# Editing an antibody Fv against a DUF3263 domain-containing protein

A tryptophan, with its broad indole ring, sits in a short loop between helices of a DUF3263 domain-containing protein from Pseudomonadota. This protein is the target, and the binder is an antibody Fv made of VH and VL chains.

Target sequence: MSSKEVNNARKQAHQADAELNLHLEIFGDGLAKERGWKYLLGIDAIRYYLMQKHHWTPAQLRAMSYEDLRFAMTEEIQSSTAPRDAI

Starting design: VH: QVQLVQSGAEVKKPGSSVKVSCKASGYNFSNLFINWVRQAPGQGLEYLGAILPRFNLTNYNEKFKGRVTITADKSTSTAYMELSSLRSEDTAVYYCARLVAYDFGNEENSDVWGQGTMVTVSS VL: DVVMTQSPLSLPVTLGQPASISCRSSQSLLYIPGIEALYWFQQRPGQSPRRLIYQASYRDSGVPDRFSGSGSGTDFTLKISRVEAEDVGVYYCMQYGHSPVTFGQGTKLEIK

This is the structural model for those sequences.
């Protein structure tokens, strides 16, 4: 396998991860709008929601990866009838 | 009556390891972090790290990340902290604690500490 | 790491008199407007720590109202309006806004 083929595969994987992360941030925007939060958007809205629900601290939430945060939000995302897509 | 009950005192030689247990009762063990904090004799408190059992998610103070391993057993509601390559300066009381961001005016959300485990490292 | 600096480190107080302990952080602890990620703990001799204050200013359940916390950003204060004999111990501030969690050095409160 050429180094060009390896790097193309890496690029595609990074793009897929970015899409998943973007979808989570958009879900956070929807939470903020639903809840009327003026200062919290994207991933910060996700963290704040989880802090209220589980009483996890800001430091602990900041240490969670996007994958960890997405997993913690599984039931909320799956139960949502609102648009799941980024656009 | 949330409780955290720790294993008993240990005397260890330099270069060995110690594993302290922390058994939780009275709340949903999987859903809250167990934090580990130590206190050397006559000294202040020092944070080691924490685990969220639900995801087996750990975070560590990077000062200790190479030597500390924090684990949890959900079936027994028990967290563990293992410290390796022990030195005399690791002599301390080791605490586990459940700390939540908010109390909400509810006693069930108060902080809960284990009784502490004295670990003495000497030759 | 966020450095937490307490003063004084030793605080002798006459029974019935007020006490004040300062804590300063090297970074802001403001999480969102109105929420400061700071705890105050009390550790009585021979005991585990006990949280007194969360969010810089809210008392935990069962904490007497003679304890109060205040401050924002980087400067925080714990006050005891009338010191009682059972207040003897070491008081710690702790920030929980940034990883890793860090403590102040402690303030030892003693009765004169």

All structures and binding effects here are computed rather than measured, and may be mistaken. Each round edits the best design so far, called the reference. Binder residues are marked VH or VL and numbered sequentially along each chain; unmarked residues belong to the target.

## Round 1: isoleucine in place of VH Phe55

With isoleucine in place of VH Phe55, predicted binding is reduced. The edit trades an aromatic ring in CDR-H2 for a smaller, branched side chain. Neither design can be placed reliably on the target, so contacts cannot explain the loss.

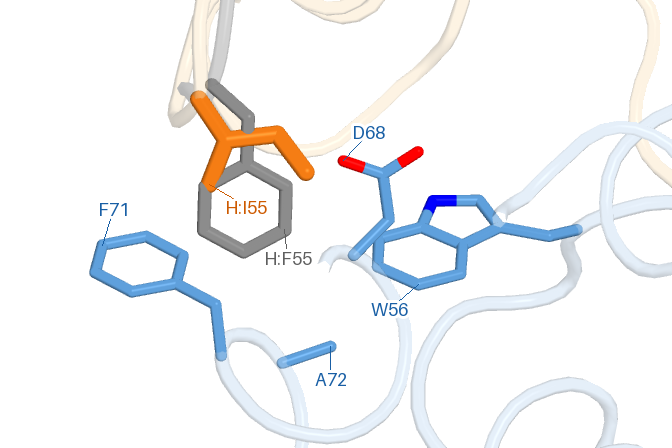
Isoleucine (orange) in place of VH Phe55 (gray), with target Trp56, Asp68, Phe71 and Ala72 in blue. Each close-up shows one of several predicted models, with close polar atoms joined by dashes; only those that persist from model to model count as bonds in the text.

## Round 2: methionine in place of VH Leu57, leucine in place of VL Ile32

Methionine at VH 57 and leucine at VL 32 together lower computed binding. Both positions, in CDR-H2 and CDR-L1, stay hydrophobic but change shape. The complex remains uncertain, and neither edit can be blamed alone.

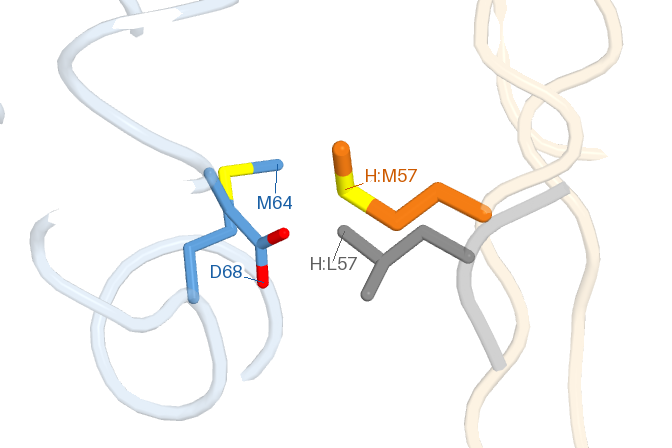
Methionine in place of VH Leu57, with target Met64 and Asp68.

## Round 3: histidine in place of VH Asn109

Given histidine in place of VH Asn109, the Fv is predicted to bind worse. A larger imidazole replaces an amide in CDR-H3, but there is no dependable structure to show why this matters.

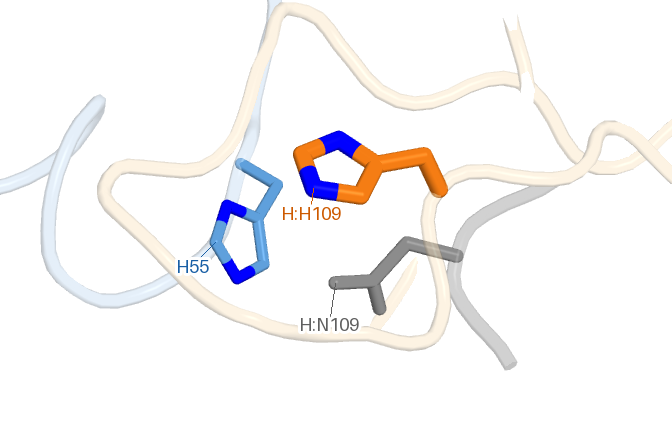
Histidine in place of VH Asn109, with target His55.

## Round 4: glycine in place of VH Leu57, lysine in place of VH Tyr102

With glycine at VH 57 and lysine at VH 102, computed binding goes down. CDR-H2 loses a side chain, while CDR-H3 exchanges a ring for a flexible positive charge. Their contacts are uncertain both before and after.

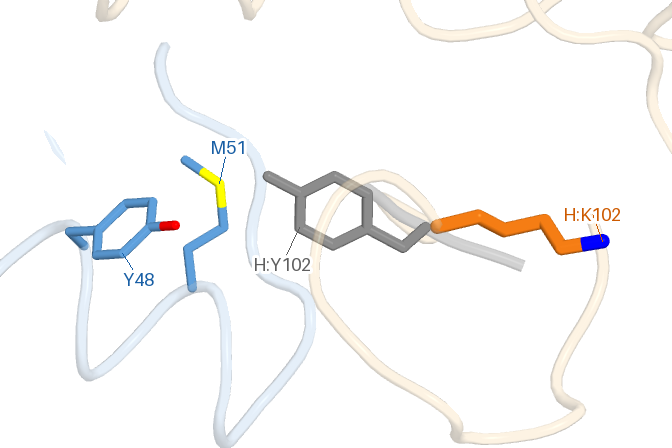
Lysine in place of VH Tyr102, with target Tyr48 and Met51.

## Round 5: methionine in place of VH Leu52

Methionine in place of VH Leu52 makes the Fv less likely to bind, by the model. This CDR-H2 side chain becomes longer and more flexible, but the docking is too doubtful to supply a reason. The starting design remains the reference.

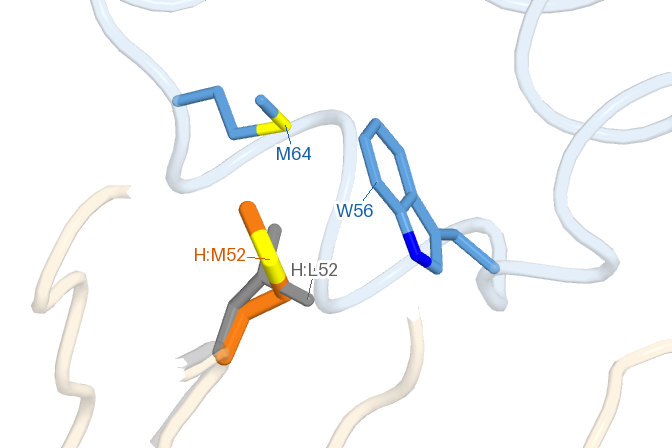
Methionine in place of VH Leu52, with target Trp56 and Met64.

## Round 6: alanine in place of VL Tyr96

With alanine in place of VL Tyr96, predicted binding is greatly improved. The Fv now takes a well-defined position, in which this CDR-L3 alanine rests against target Thr57 and forms a backbone-to-backbone hydrogen bond with Ala59. Such a bond requires the main chains to approach closely, which a bulky tyrosine probably obstructs. The edit is carried forward.

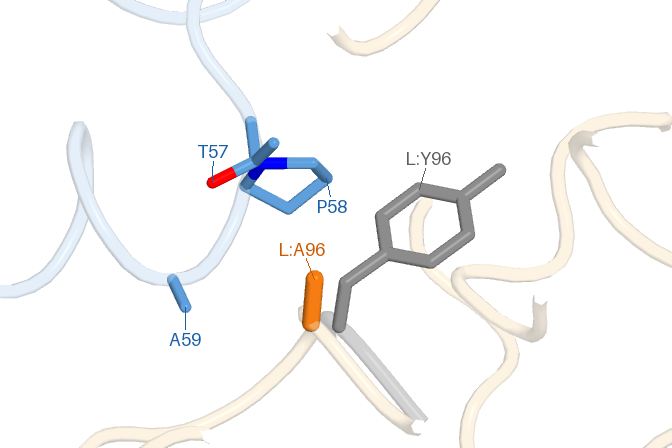
Alanine in place of VL Tyr96, with target Thr57, Pro58 and Ala59.

## Round 7: aspartate in place of VH Leu52, arginine in place of VL Tyr31

Aspartate at VH 52 and arginine at VL 31 send computed binding sharply down. In the reference, the leucine lies against target Trp56, and the CDR-L1 tyrosine against Met51, Pro58 and Arg62. The variant has no reliable placement. Charges plausibly suit these largely nonpolar contacts poorly, and the arginine may repel Arg62, but the two effects cannot be separated.

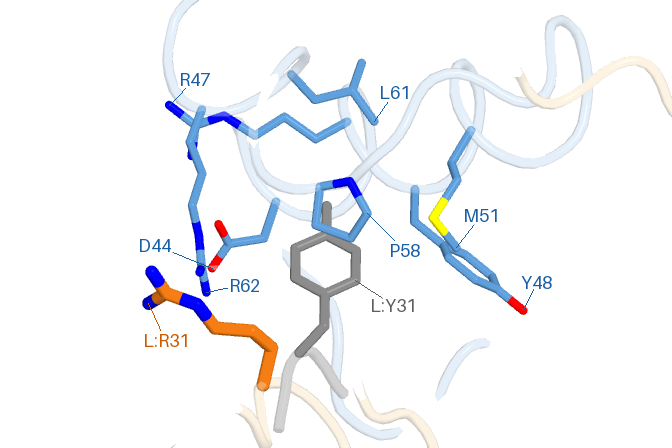
Arginine in place of VL Tyr31, overlaid on the reference pose, with target residues including Met51, Pro58 and Arg62.

## Round 8: alanine in place of VH Leu32

With alanine in place of VH Leu32, the Fv is predicted to bind far worse. This CDR-H1 leucine only grazes target His54 and Trp56, yet shortening it leaves the whole complex uncertain. Such light contacts do not explain the loss; perhaps the larger side chain supports its own loop.

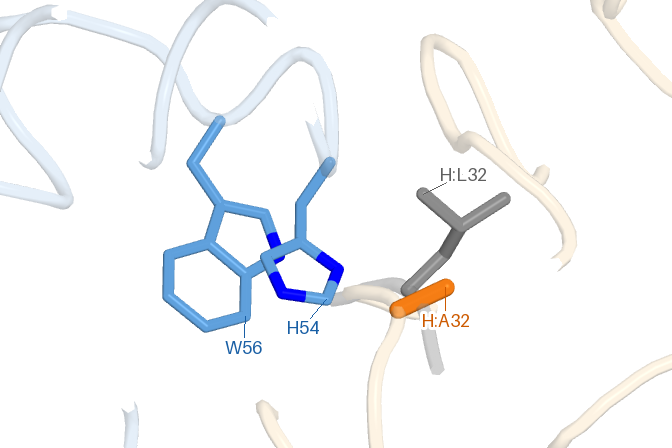
Alanine in place of VH Leu32, with target His54 and Trp56.

## Round 9: leucine in place of VH Phe33

Leucine in place of VH Phe33 greatly reduces predicted binding. The CDR-H1 phenylalanine presses against target Trp56 and Gln60, whereas the variant no longer docks convincingly. Hydrophobicity alone seems insufficient, and a flat ring may fit the indole better.

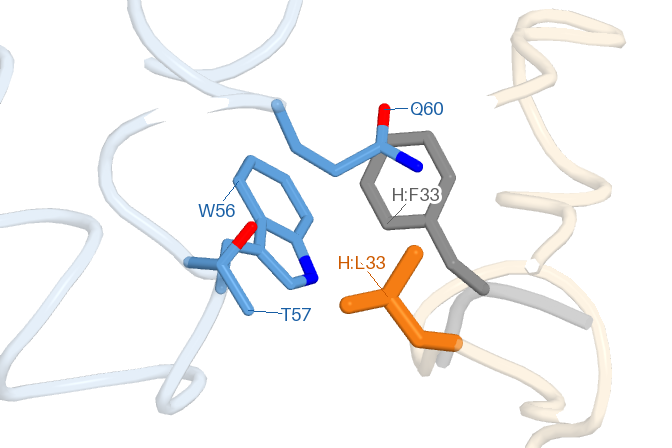
Leucine in place of VH Phe33, with target Trp56, Thr57 and Gln60.

## Round 10: histidine in place of VL Tyr31, valine in place of VL Ile32

With histidine at VL 31 and valine at VL 32, computed binding falls steeply. The tyrosine covers target Met51, Pro58 and Arg62, and the isoleucine reaches Leu40 and Tyr48; the variant's contacts cannot be assigned. Both replacements are smaller and may leave this surface underfilled, though either could be responsible.

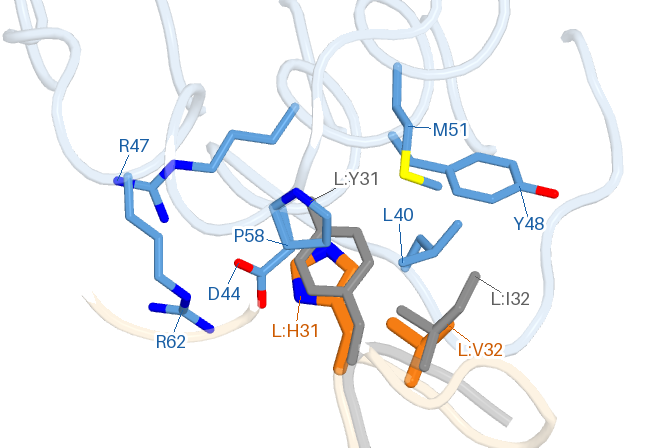
Histidine and valine in place of VL Tyr31 and VL Ile32, with target residues including Leu40, Tyr48, Met51 and Pro58.

## Round 11: isoleucine in place of VH Leu99, leucine in place of VH Phe104

Isoleucine at VH 99 and leucine at VH 104 leave predicted binding essentially unchanged. Within CDR-H3, VH 99 keeps a faint contact with target Thr57 and loses another with Gln60, while VH 104 still meets His55. VH Tyr102 gains a hydrogen bond to the Met51 backbone, without evident net benefit. The pair appears tolerated but is not carried forward.

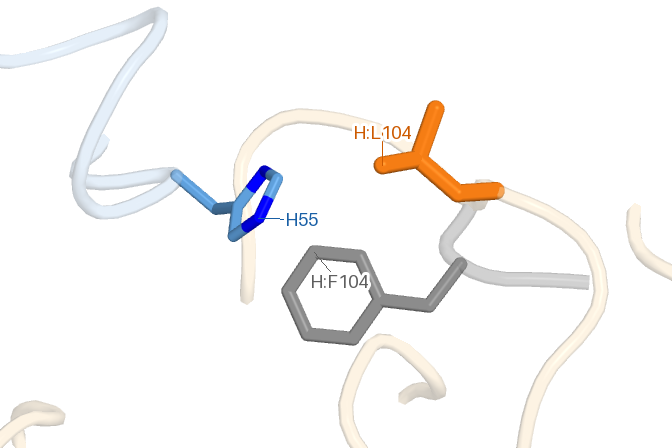
Leucine in place of VH Phe104, with target His55.

## Round 12: phenylalanine in place of VH Leu57

With phenylalanine in place of VH Leu57, computed binding goes up. The ring keeps the leucine's contacts with target Met64 and Asp68 and extends to Ala63. Nearby in CDR-H2, VH Arg54 gains a hydrogen bond to the Ala72 backbone, and VH Phe55 settles against Asp68. The broader side chain probably fills this patch more completely. This variant becomes the reference.

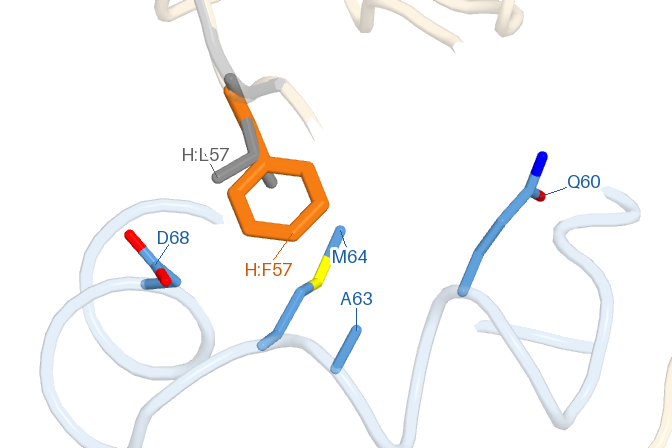
Phenylalanine in place of VH Leu57, with target Gln60, Ala63, Met64 and Asp68.

## Round 13: serine in place of VH Phe33

Serine in place of VH Phe33 makes binding far less likely, by the model. The ring's packing against target Trp56, Gln60 and now Met64 gives way to a hydrogen bond with Gln60. The VH Asn31 backbone loses its bond to Trp56, and VH Arg54 its bonds to His54 and Ala72. New packing elsewhere, including VH Phe55 against Trp56, apparently cannot compensate.

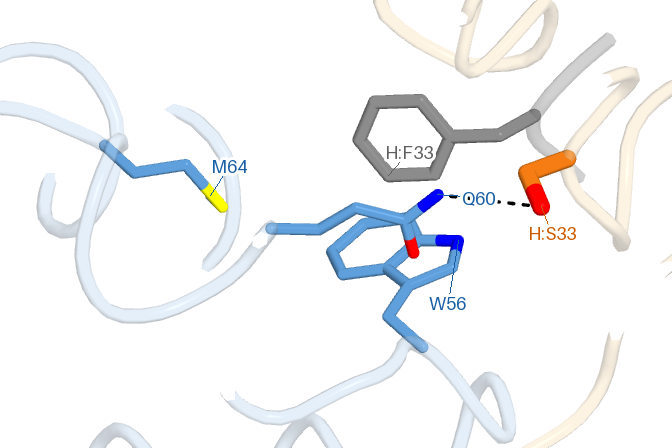
Serine in place of VH Phe33, with target Trp56, Gln60 and Met64.

## Round 14: asparagine in place of VH Phe33

With asparagine in place of VH Phe33, predicted binding is greatly reduced. Asparagine still touches target Trp56 and hydrogen bonds to Gln60 and the His54 backbone, but loses Met64. The Fv shifts, making new contacts around His54 and His55 while breaking bonds from VH Asn31 to Trp56, VH Asn35 to Gln60 and VH Arg54 to His54. Local polar gains seem a poor substitute for a ring that positions its neighbors.

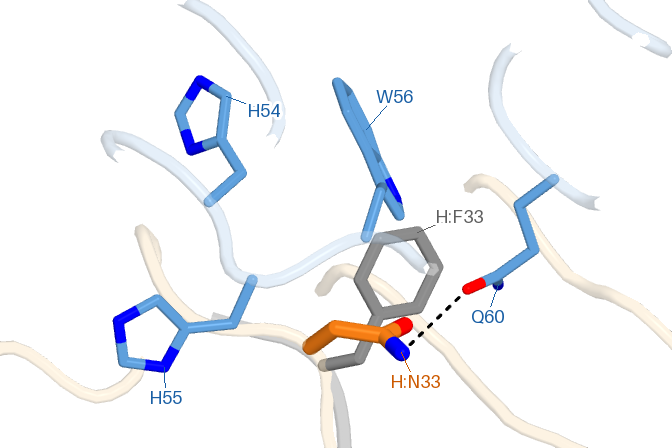
Asparagine in place of VH Phe33, with the reference overlaid on the new pose, beside target His54, His55, Trp56 and Gln60.

## Round 15: glutamine in place of VH Leu32, leucine in place of VL Gly97

Carrying glutamine at VH 32 and leucine at VL 97, the Fv is predicted to bind better. Glutamine replaces marginal contacts with a hydrogen bond to the target His54 backbone, while retaining bulk that alanine lacks. In CDR-L3, leucine keeps the glycine's backbone bond to Arg62 and adds packing against it. Meanwhile, VL Tyr31 loses contact with Arg62, and VH Arg54 its bond to His54. Either edit could supply the gain, and both are kept.

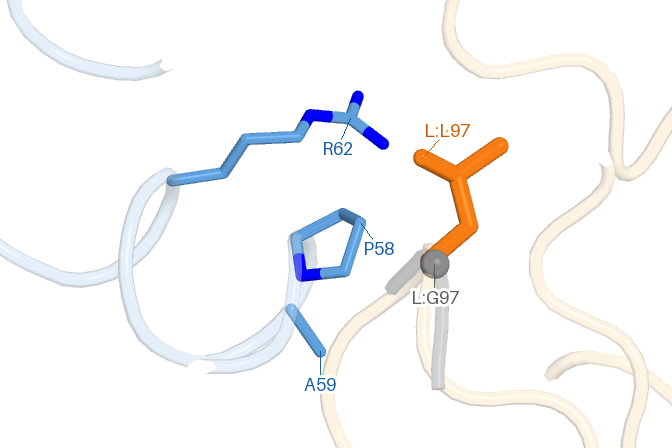
Leucine in place of VL Gly97, with target Pro58, Ala59 and Arg62.

## The combined edits: VH Gln32, VH Phe57, VL Ala96 and VL Leu97

The design from round 15 is the best overall. It has a confidently modelled interface and is predicted to bind far better than the start.

Final design: VH: QVQLVQSGAEVKKPGSSVKVSCKASGYNFSNQFINWVRQAPGQGLEYLGAILPRFNFTNYNEKFKGRVTITADKSTSTAYMELSSLRSEDTAVYYCARLVAYDFGNEENSDVWGQGTMVTVSS VL: DVVMTQSPLSLPVTLGQPASISCRSSQSLLYIPGIEALYWFQQRPGQSPRRLIYQASYRDSGVPDRFSGSGSGTDFTLKISRVEAEDVGVYYCMQALHSPVTFGQGTKLEIK

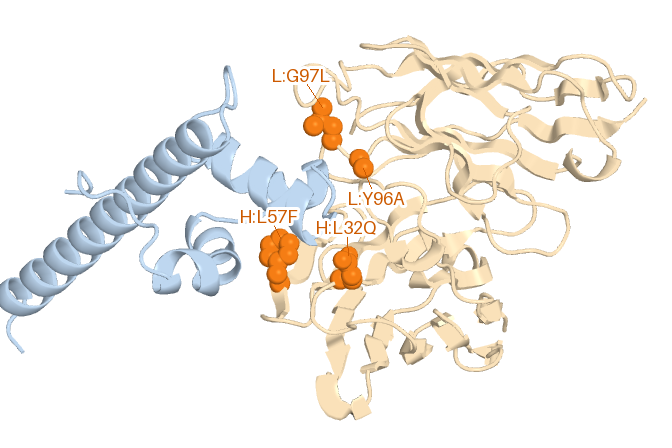
The final complex, with the target pale blue, the binder pale orange and side chains that differ from the start as orange spheres.

The predictions favor a binder that surrounds the target's Trp56 loop with close packing. Phenylalanine is preferred at VH 33, with VH Leu52 also against the indole and VH Val100, Ala101, Tyr102 and Asn109 against target His55. Amide side chains at VH 31, 32 and 35 supply hydrogen bonds to His54 or Gln60.

On one flank, the model favors aromatic rings at VH 55 and 57, over the target surface from Ala63 to Ala72. On the other, it favors a small residue at VL 96. VL Tyr31, VL Ile32 and VL Leu97 provide the larger packing surfaces there, although their evidence comes from paired edits.

The predictions argue against tyrosine at VL 96, alanine at VH 32 and loss of the ring at VH 33. Less specifically, they also disfavor putting charges at VH 52 and VL 31 together, or shrinking both CDR-L1 contact residues.